Nanobody substitutions against a TfoX/Sxy family protein

The target was a TfoX/Sxy family protein from Hyphomicrobiales.

Target sequence: MAFDDPESIRELFSAFGTVSVRRMFGGHGVFADGLMFALESDGELFLKADDLTIPKLAAENSEPFVYKAKGREVALSYWKLPERLYDEPDDFAGFAREAFGAAQRAVRMKPKTKKAPKPEPKTKKQKPKRR

Starting nanobody, numbered sequentially rather than by an antibody scheme: QVQLVESGGGSVQAGGSLRLSCAASGNVGSIKTVGWFRQGPGKEREGVASIYPLVDRTYYTDSVKGRFTISQDNAKNTIYLQMNSLKPEDTAMYFCAGGLSYTRSPLNPSEYDYWGRGTQVTVSS

The predicted pose of the binder on its target:
Amino acid sequence: MAFDDPESIRELFSAFGTVSVRRMFGGHGVFADGLMFALESDGELFLKADDLTIPKLAAENSEPFVYKAKGREVALSYWKLPERLYDEPDDFAGFAREAFGAAQRAVRMKPKTKKAPKPEPKTKKQKPKRR
Amino acid sequence: QVQLVESGGGSVQAGGSLRLSCAASGNVGSIKTVGWFRQGPGKEREGVASIYPLVDRTYYTDSVKGRFTISQDNAKNTIYLQMNSLKPEDTAMYFCAGGLSYTRSPLNPSEYDYWGRGTQVTVSS
Repeated sequence: MAFDDPESIRELFSAFGTVSVRRMFGGHGVFADGLMFALESDGELFLKADDLTIPKLAAENSEPFVYKAKGREVALSYWKLPERLYDEPDDFAGFAREAFGAAQRAVRMKPKTKKAPKPEPKTKKQKPKRR
Repeated sequence: QVQLVESGGGSVQAGGSLRLSCAASGNVGSIKTVGWFRQGPGKEREGVASIYPLVDRTYYTDSVKGRFTISQDNAKNTIYLQMNSLKPEDTAMYFCAGGLSYTRSPLNPSEYDYWGRGTQVTVSS
């Protein structure tokens, strides 16, 4: 079954808990507590992953989303939802919880930045200052 | 089917700023990448900036790094290009493009499927 509509995605994630599903360019983002921890693209689901969760995903023959930019492969920190979990709600909930944990850890590992918004020129900026 | 409409072009003096908008309509979920491209007089179309919106990954050609910023507003189905510290060599017709798959070369125009009609940016000395 393709999971390309918000209702189907919410239903699948009900074993984990209540999630917000937001339409985006490329598919849907899946959020809990305002934090994206899964995504859908082309009817396939992907879970946020990190060093702590990747071994279990790899053991299920999952793999990261990889794309090539400027001749280099770039692996994203989202991994395919293992196919068997679509029919295993208790196991799914465990993997979804680990994905949420990976998303939380990713926020903690980034420098906390409350940086002021970059100065925002209006539609037009005066010529460079200085003479 | 997807439509892309650029806006925000115009004339500005060197050092000035402009913000381009690319409003998308139709099956926006099918668009995996969005890029801004430009074509100056007598030149080939070249990549300026691109984004993979779902994973928030951005790319810039070297000549605009630090001056241009690509961003998204999914609530409005819109991709922006903020252009600061504009130079006469930035003068070009600017195009928004959408790709239906994750492209290997995000600044390569041949990897994009849908194109807007363009908006002119003219930077005078």

All structures and binding effects described here were computed, and none was measured.

Round 1 applied I31N/Y52W/Y102M to the starting design, the first parent. Ile31 in CDR1 had rested on target Phe25 and made a backbone hydrogen bond with target Gly26, while Tyr52 in CDR2 and Tyr102 in CDR3 had touched target Tyr67 and Phe65, respectively. The variant was predicted to bind worse. It could not be placed reliably on the target. A polar asparagine may have suited Phe25 poorly, but any of the substitutions could have contributed.

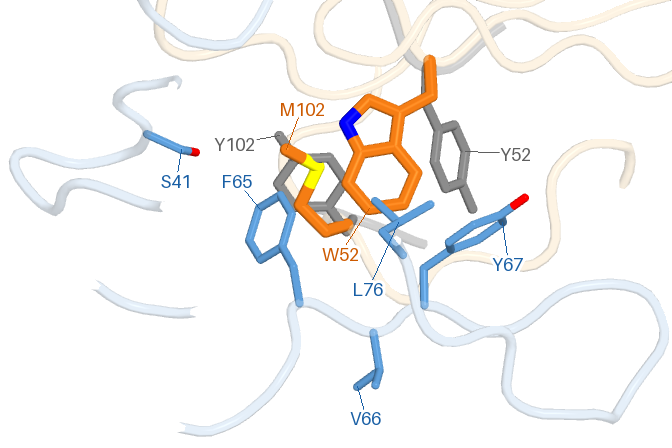
Y102M and Y52W, with old side chains in gray, new ones in orange, and target residues including Phe65 and Tyr67 in blue. Throughout, dashed lines are the polar contacts of just the one model drawn; the description keeps to bonds found in a majority of the models.

Round 2 made P53M in CDR2, where the proline had lain against target Phe25. Predicted affinity decreased sharply, and no dependable binding pose emerged. Methionine is also nonpolar, so the proline's compact shape or its restraint of the backbone probably mattered.

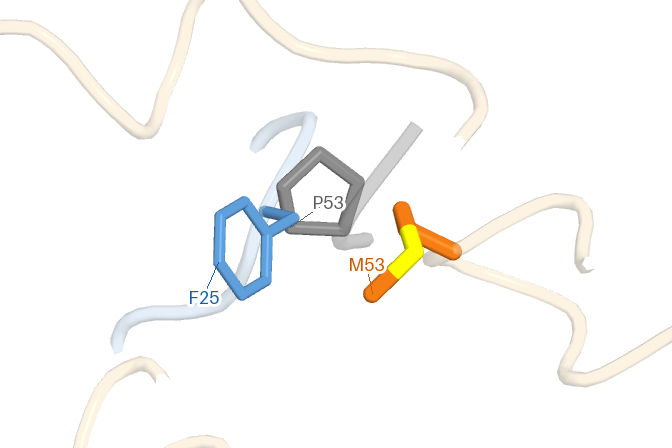
P53M beside target Phe25.

Round 3 combined Y52F/D56G/S101N. Binder Tyr52 had touched target Tyr67, whereas Asp56 in CDR2 and Ser101 in CDR3 had no lasting contacts. This was a poorer predicted binder. The nanobody shifted, with Phe52 still on target Tyr67 and the other new residues still unengaged, so the contacts did not explain the loss.

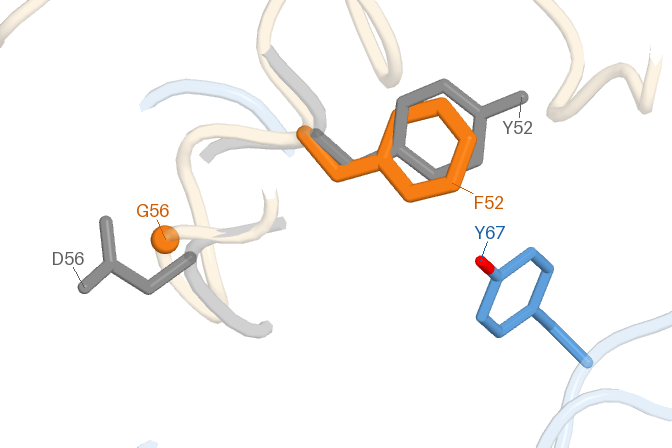
Y52F and D56G with target Tyr67, the old binder overlaid on the new pose.

In round 4, P53I exchanged the CDR2 proline next to target Phe25 for a branched side chain. The substitution was predicted to be very harmful. The binding geometry became uncertain, again suggesting that hydrophobicity could not stand in for the proline ring.

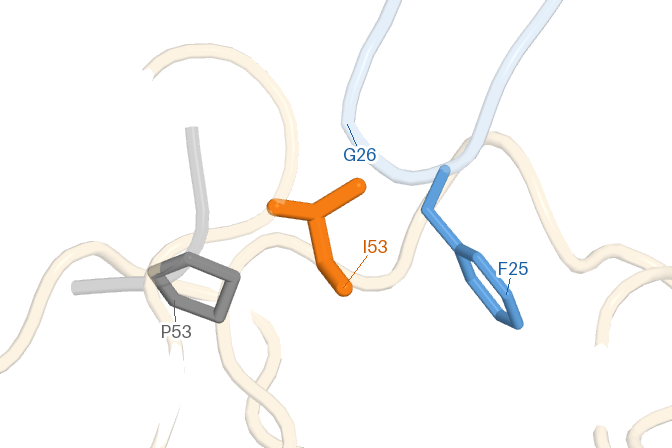
P53I with target Phe25 and Gly26.

Round 5 introduced R57P/R104E/S105N. Arg57 in CDR2 had grazed target Tyr67 and Val74 through Leu76, Arg104 in CDR3 had brushed target Lys68 through Lys70, and binder Ser105 had no steady partner. Predicted affinity was essentially unchanged, and the parent was kept. Pro57 leaned on target Tyr67, while Glu104 formed a salt bridge with target Lys68 and a backbone hydrogen bond with target Lys70. Pairing opposite charges brought no net gain in this combination, perhaps because both groups had to give up water.

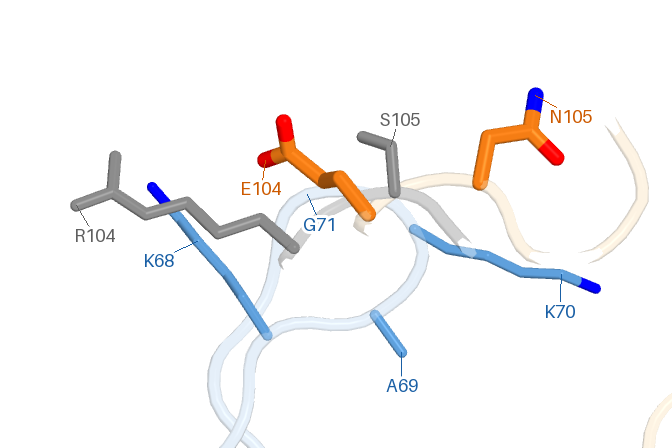
R104E and S105N with target Lys68, Ala69 and Lys70.

Round 6 tested Y102R alone, replacing the CDR3 ring that had met target Phe65. It was predicted to be harmless, but was not carried forward. In a shifted pose, Arg102 lay along target Phe65 and Tyr67 and made a backbone hydrogen bond with target Lys68. Arginine's long chain and flat end can pack against aromatic rings, which may have made up for the tyrosine.

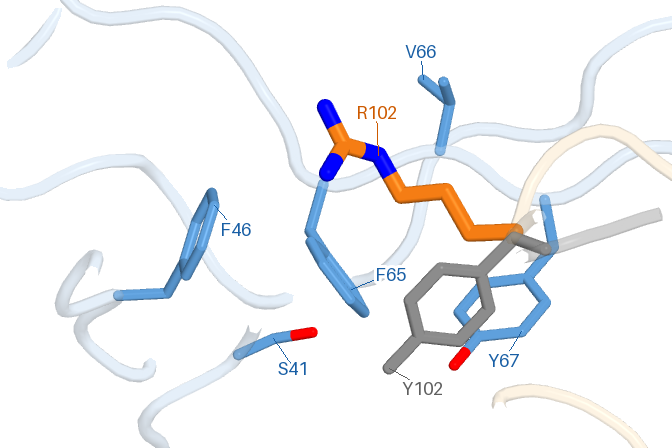
Y102R with target Ser41, Phe65 and Tyr67.

Round 7 brought L54N to CDR2, where leucine had nestled against target Met24, Gly26 and Leu39. The result was a far poorer predicted binder, with no trustworthy pose. Asparagine is close to leucine in size, so its polarity was the likely problem on this largely nonpolar patch.

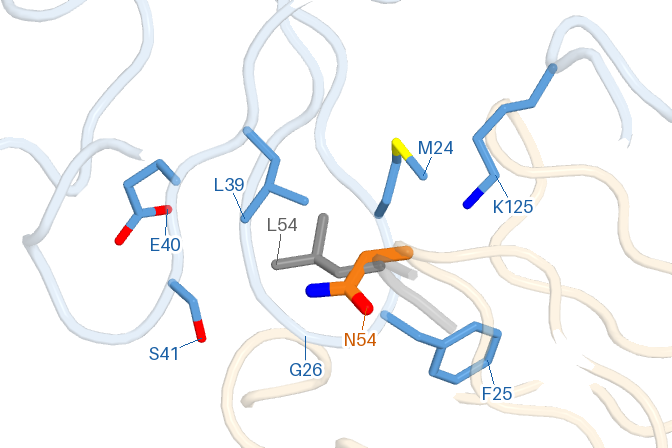
L54N with target Met24, Gly26 and Leu39.

Round 8 joined Y52F/L54E/P106G. Binder Tyr52 had contacted target Tyr67, Leu54 had covered the patch around target Leu39, and Pro106 in CDR3 had only skimmed target Ala69. The variant was predicted to bind much worse, and its placement was unresolved. A charge on the nonpolar patch was a plausible cause, although this round did not isolate it.

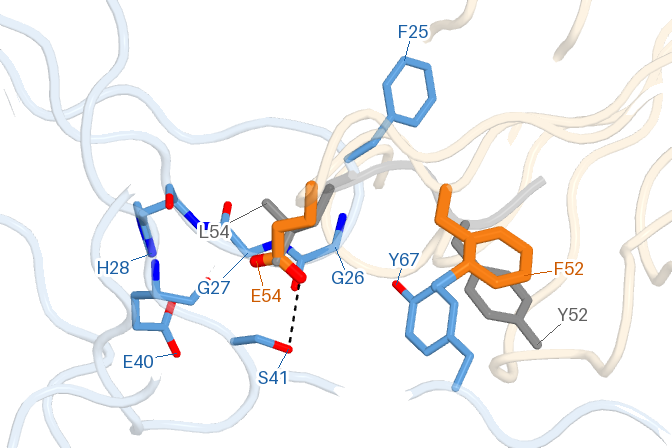
L54E and Y52F with target Gly26, Glu40 and Tyr67.

Round 9 made Y52I/S105R/E111L. Of the old residues, only Tyr52 had a steady partner, target Tyr67; Ser105 and Glu111 in CDR3 had none. Predicted affinity stayed about level, and the parent remained. The pose moved, Ile52 kept the Tyr67 contact, and binder Arg104 gained packing on target Ala69 and a backbone hydrogen bond with target Lys68. Position 52 apparently did not require an aromatic ring.

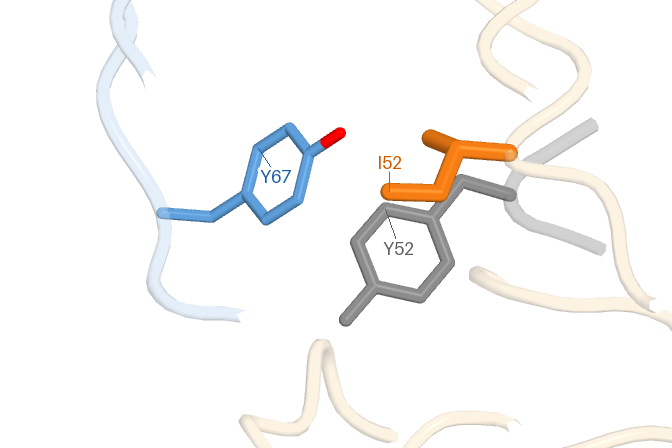
Y52I beside target Tyr67.

Round 10 tried V28S/Y52H/Y102R. Val28 in CDR1 had touched target Phe25, and the binder's Tyr52 and Tyr102 had touched target Tyr67 and Phe65. Together the substitutions were predicted to be harmful, and the complex could not be modelled with confidence. Since Y102R alone had been neutral, suspicion fell on the more polar residues at 28 and 52, or on the combination.

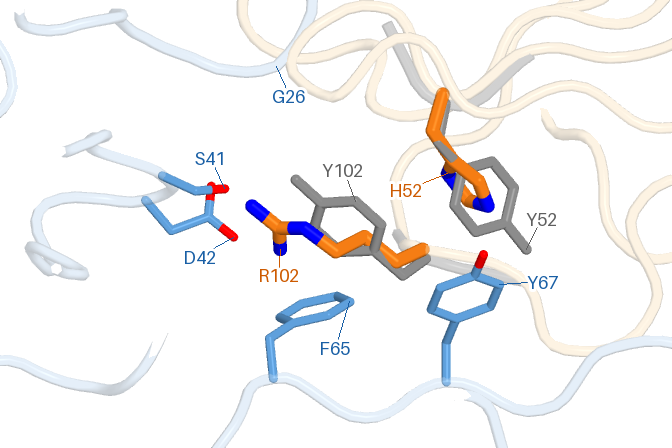
Y102R and Y52H with target Phe65 and Tyr67, the variant overlaid on the earlier design's pose.

Round 11 combined Y52I/R57L/P109H. Binder Tyr52 had rested on target Tyr67, Arg57 had lightly touched that ring and target Val74 through Leu76, and Pro109 in CDR3 had no stable contact. Predicted affinity increased, and this variant became the parent. The nanobody repositioned, bringing Leu57 against target Val74, while Ile52 and His109 had no consistent partners. Binder Val55 now reached target Tyr78, and Tyr102 hydrogen-bonded to target Ser41. Leucine plausibly suited the nonpolar valine better than arginine had, but the credit belonged to the substitutions as a set.

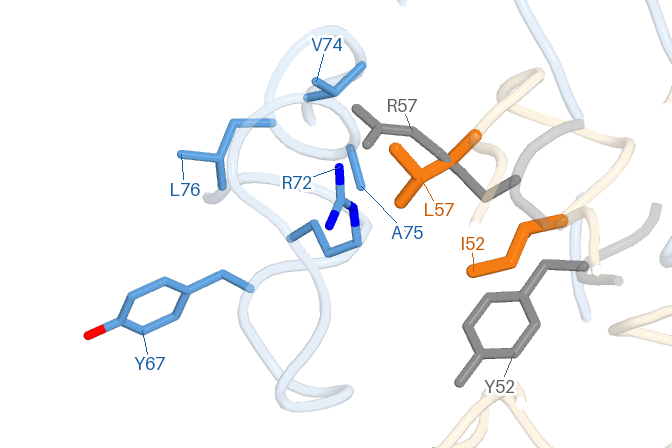
R57L and Y52I with target Tyr67, Val74 and Leu76.

Round 12 placed L54Y in the new parent, whose Leu54 contacted target Met24, Gly26, Gly27 and Leu39. It was predicted to bind worse. Tyr54 kept those contacts, extended to target Glu40, Ser41 and Phe65, and hydrogen-bonded to the target backbone at Gly27, His28 and Glu40. However, binder Val55 traded target Tyr78 for Tyr67, and Tyr102 lost its bond to target Ser41. The larger, more polar side chain may have disturbed its neighbors' fit.

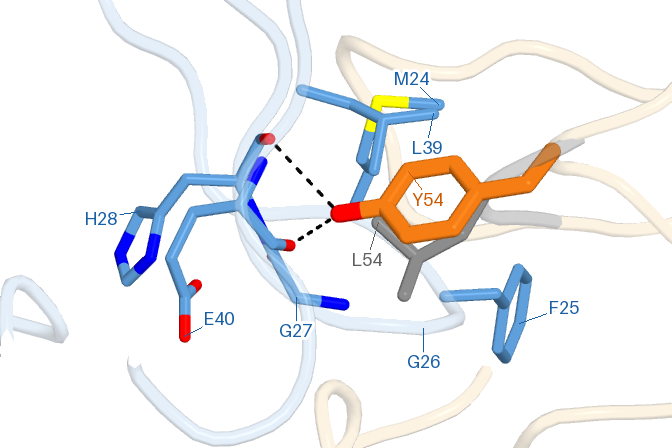
L54Y with target Gly27, His28, Leu39 and Glu40.

Round 13 introduced V28I/L54Y/V55P. Binder Val28 had packed against target Arg23 and Phe25, with a backbone hydrogen bond to target Gly26. In CDR2, Leu54 had occupied its usual patch and Val55 had touched target Tyr78. Predicted affinity fell steeply, and no credible pose was found. The loss exceeded that from L54Y alone, suggesting a further cost from extra bulk at 28, a second consecutive proline in CDR2, or both.

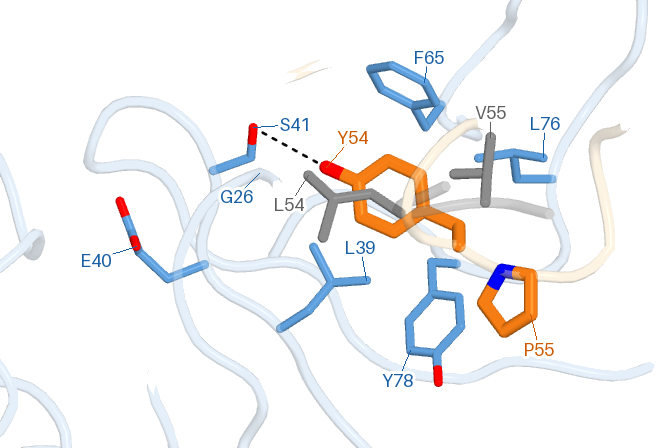
L54Y and V55P with target Leu39, Phe65 and Tyr78.

Round 14 tested V28A/G29P/L54N. Binder Val28 and Leu54 had the contacts just described, and Gly29 in CDR1 had shared a backbone hydrogen bond with target Gly26. This was a much poorer predicted binder, whose position on the target was uncertain. L54N had already been damaging in the earlier parent. Alanine may also have reduced packing, and proline lacks both glycine's flexibility and its backbone amide hydrogen.

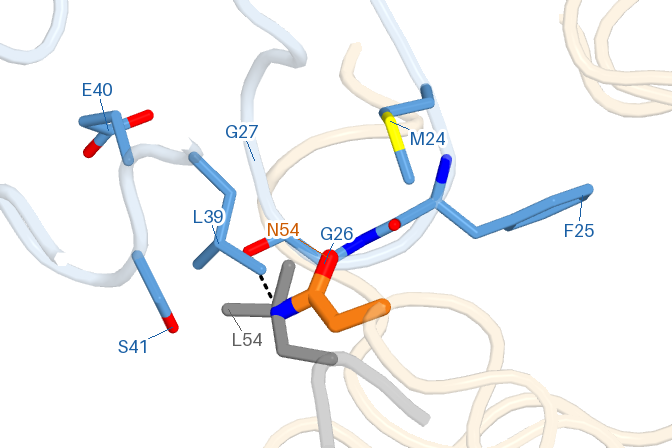
L54N with target Met24, Gly26, Gly27 and Leu39.

Round 15 made P53E at the CDR2 proline bordering target Phe25. The substitution was predicted to be harmful. Glu53 touched target Met24 and Phe25 and hydrogen-bonded to the latter's backbone, and binder Tyr59 gained a hydrogen bond to target Tyr67. Meanwhile, binder Gly29 lost its bond to target Gly26, and Val55 left target Tyr78. As with methionine and isoleucine, removing the proline may have altered a loop shape that supported other contacts.

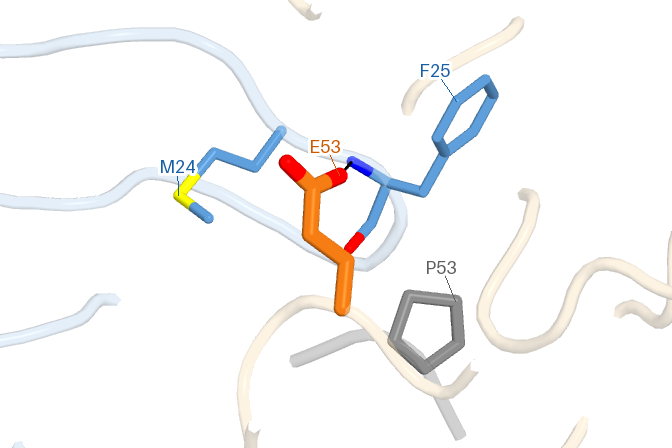
P53E with target Met24 and Phe25.

In round 16, L54H replaced the CDR2 leucine lying on target Met24, Gly26, Gly27 and Leu39. Predicted affinity decreased greatly. Yet His54 retained those contacts and added hydrogen bonds to the target backbone at Phe25, Gly26, Gly27 and Glu40. The contacts alone did not explain this; burying a polar ring may have cost more than the bonds returned.

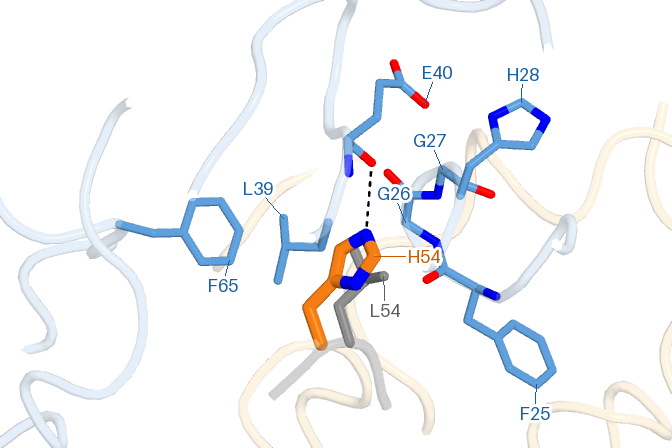
L54H with target Phe25, Gly26, Gly27 and Glu40.

Round 17 made V55F in CDR2, where valine had touched target Tyr78. The substitution was predicted to be helpful and was kept. Phe55 lay against target Leu39, Phe65, Leu76 and Tyr78. In the binder's framework, Asn74 gained a hydrogen bond to target Arg22, and Asn77 met target Phe25. The larger ring probably filled a hydrophobic surface that valine had only partly covered.

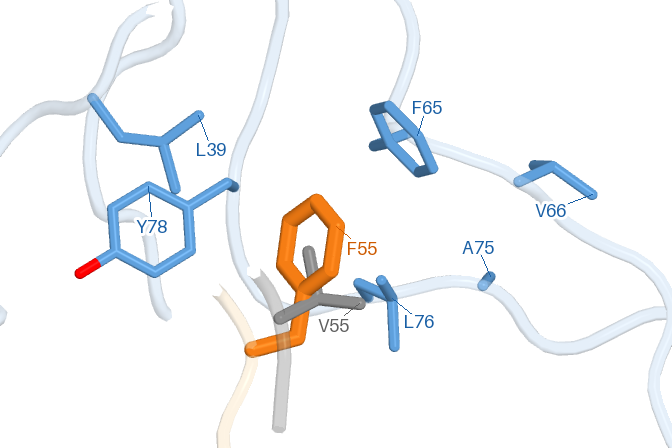
V55F with target Leu39, Phe65, Leu76 and Tyr78.

The best design overall carried Y52I/V55F/R57L/P109H. It was a far better predicted binder than the start, and its interface was modelled with moderate confidence.

Final sequence: QVQLVESGGGSVQAGGSLRLSCAASGNVGSIKTVGWFRQGPGKEREGVASIIPLFDLTYYTDSVKGRFTISQDNAKNTIYLQMNSLKPEDTAMYFCAGGLSYTRSPLNHSEYDYWGRGTQVTVSS

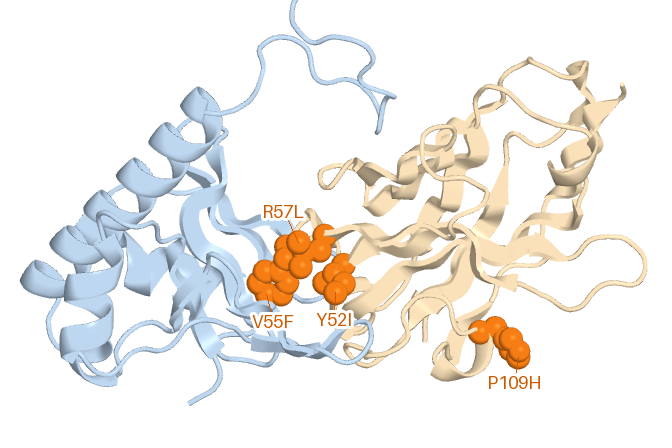
The whole final complex, with the target in pale blue, the binder in pale orange and side chains that differ from the start as orange spheres.

The predictions favored a binder that surrounded target Phe25 with mostly nonpolar side chains, including Ala24, Val28, Ile31, Val34, Pro53 and Ile79. Binder Gly29 and Ile31 held the backbone of target Gly26, and Lys32 paired with target Asp42, although none of these three was tested alone. The clearest preferences lay in CDR2: proline at 53, leucine at 54 against target Met24 and Leu39, and a large hydrophobic ring at 55 reaching target Phe65, Leu76 and Tyr78. Aliphatic residues at 52 and 57, both beside target Tyr67 in the final model, were favored only as part of a combination, while position 102 accepted tyrosine or arginine.

The predictions argued against replacing binder Pro53, against polar, charged or bulkier residues at 54, and, less conclusively, against altering CDR1 near target Phe25 and Gly26. They favored extending nonpolar packing while preserving that core over adding hydrogen bonds at its expense.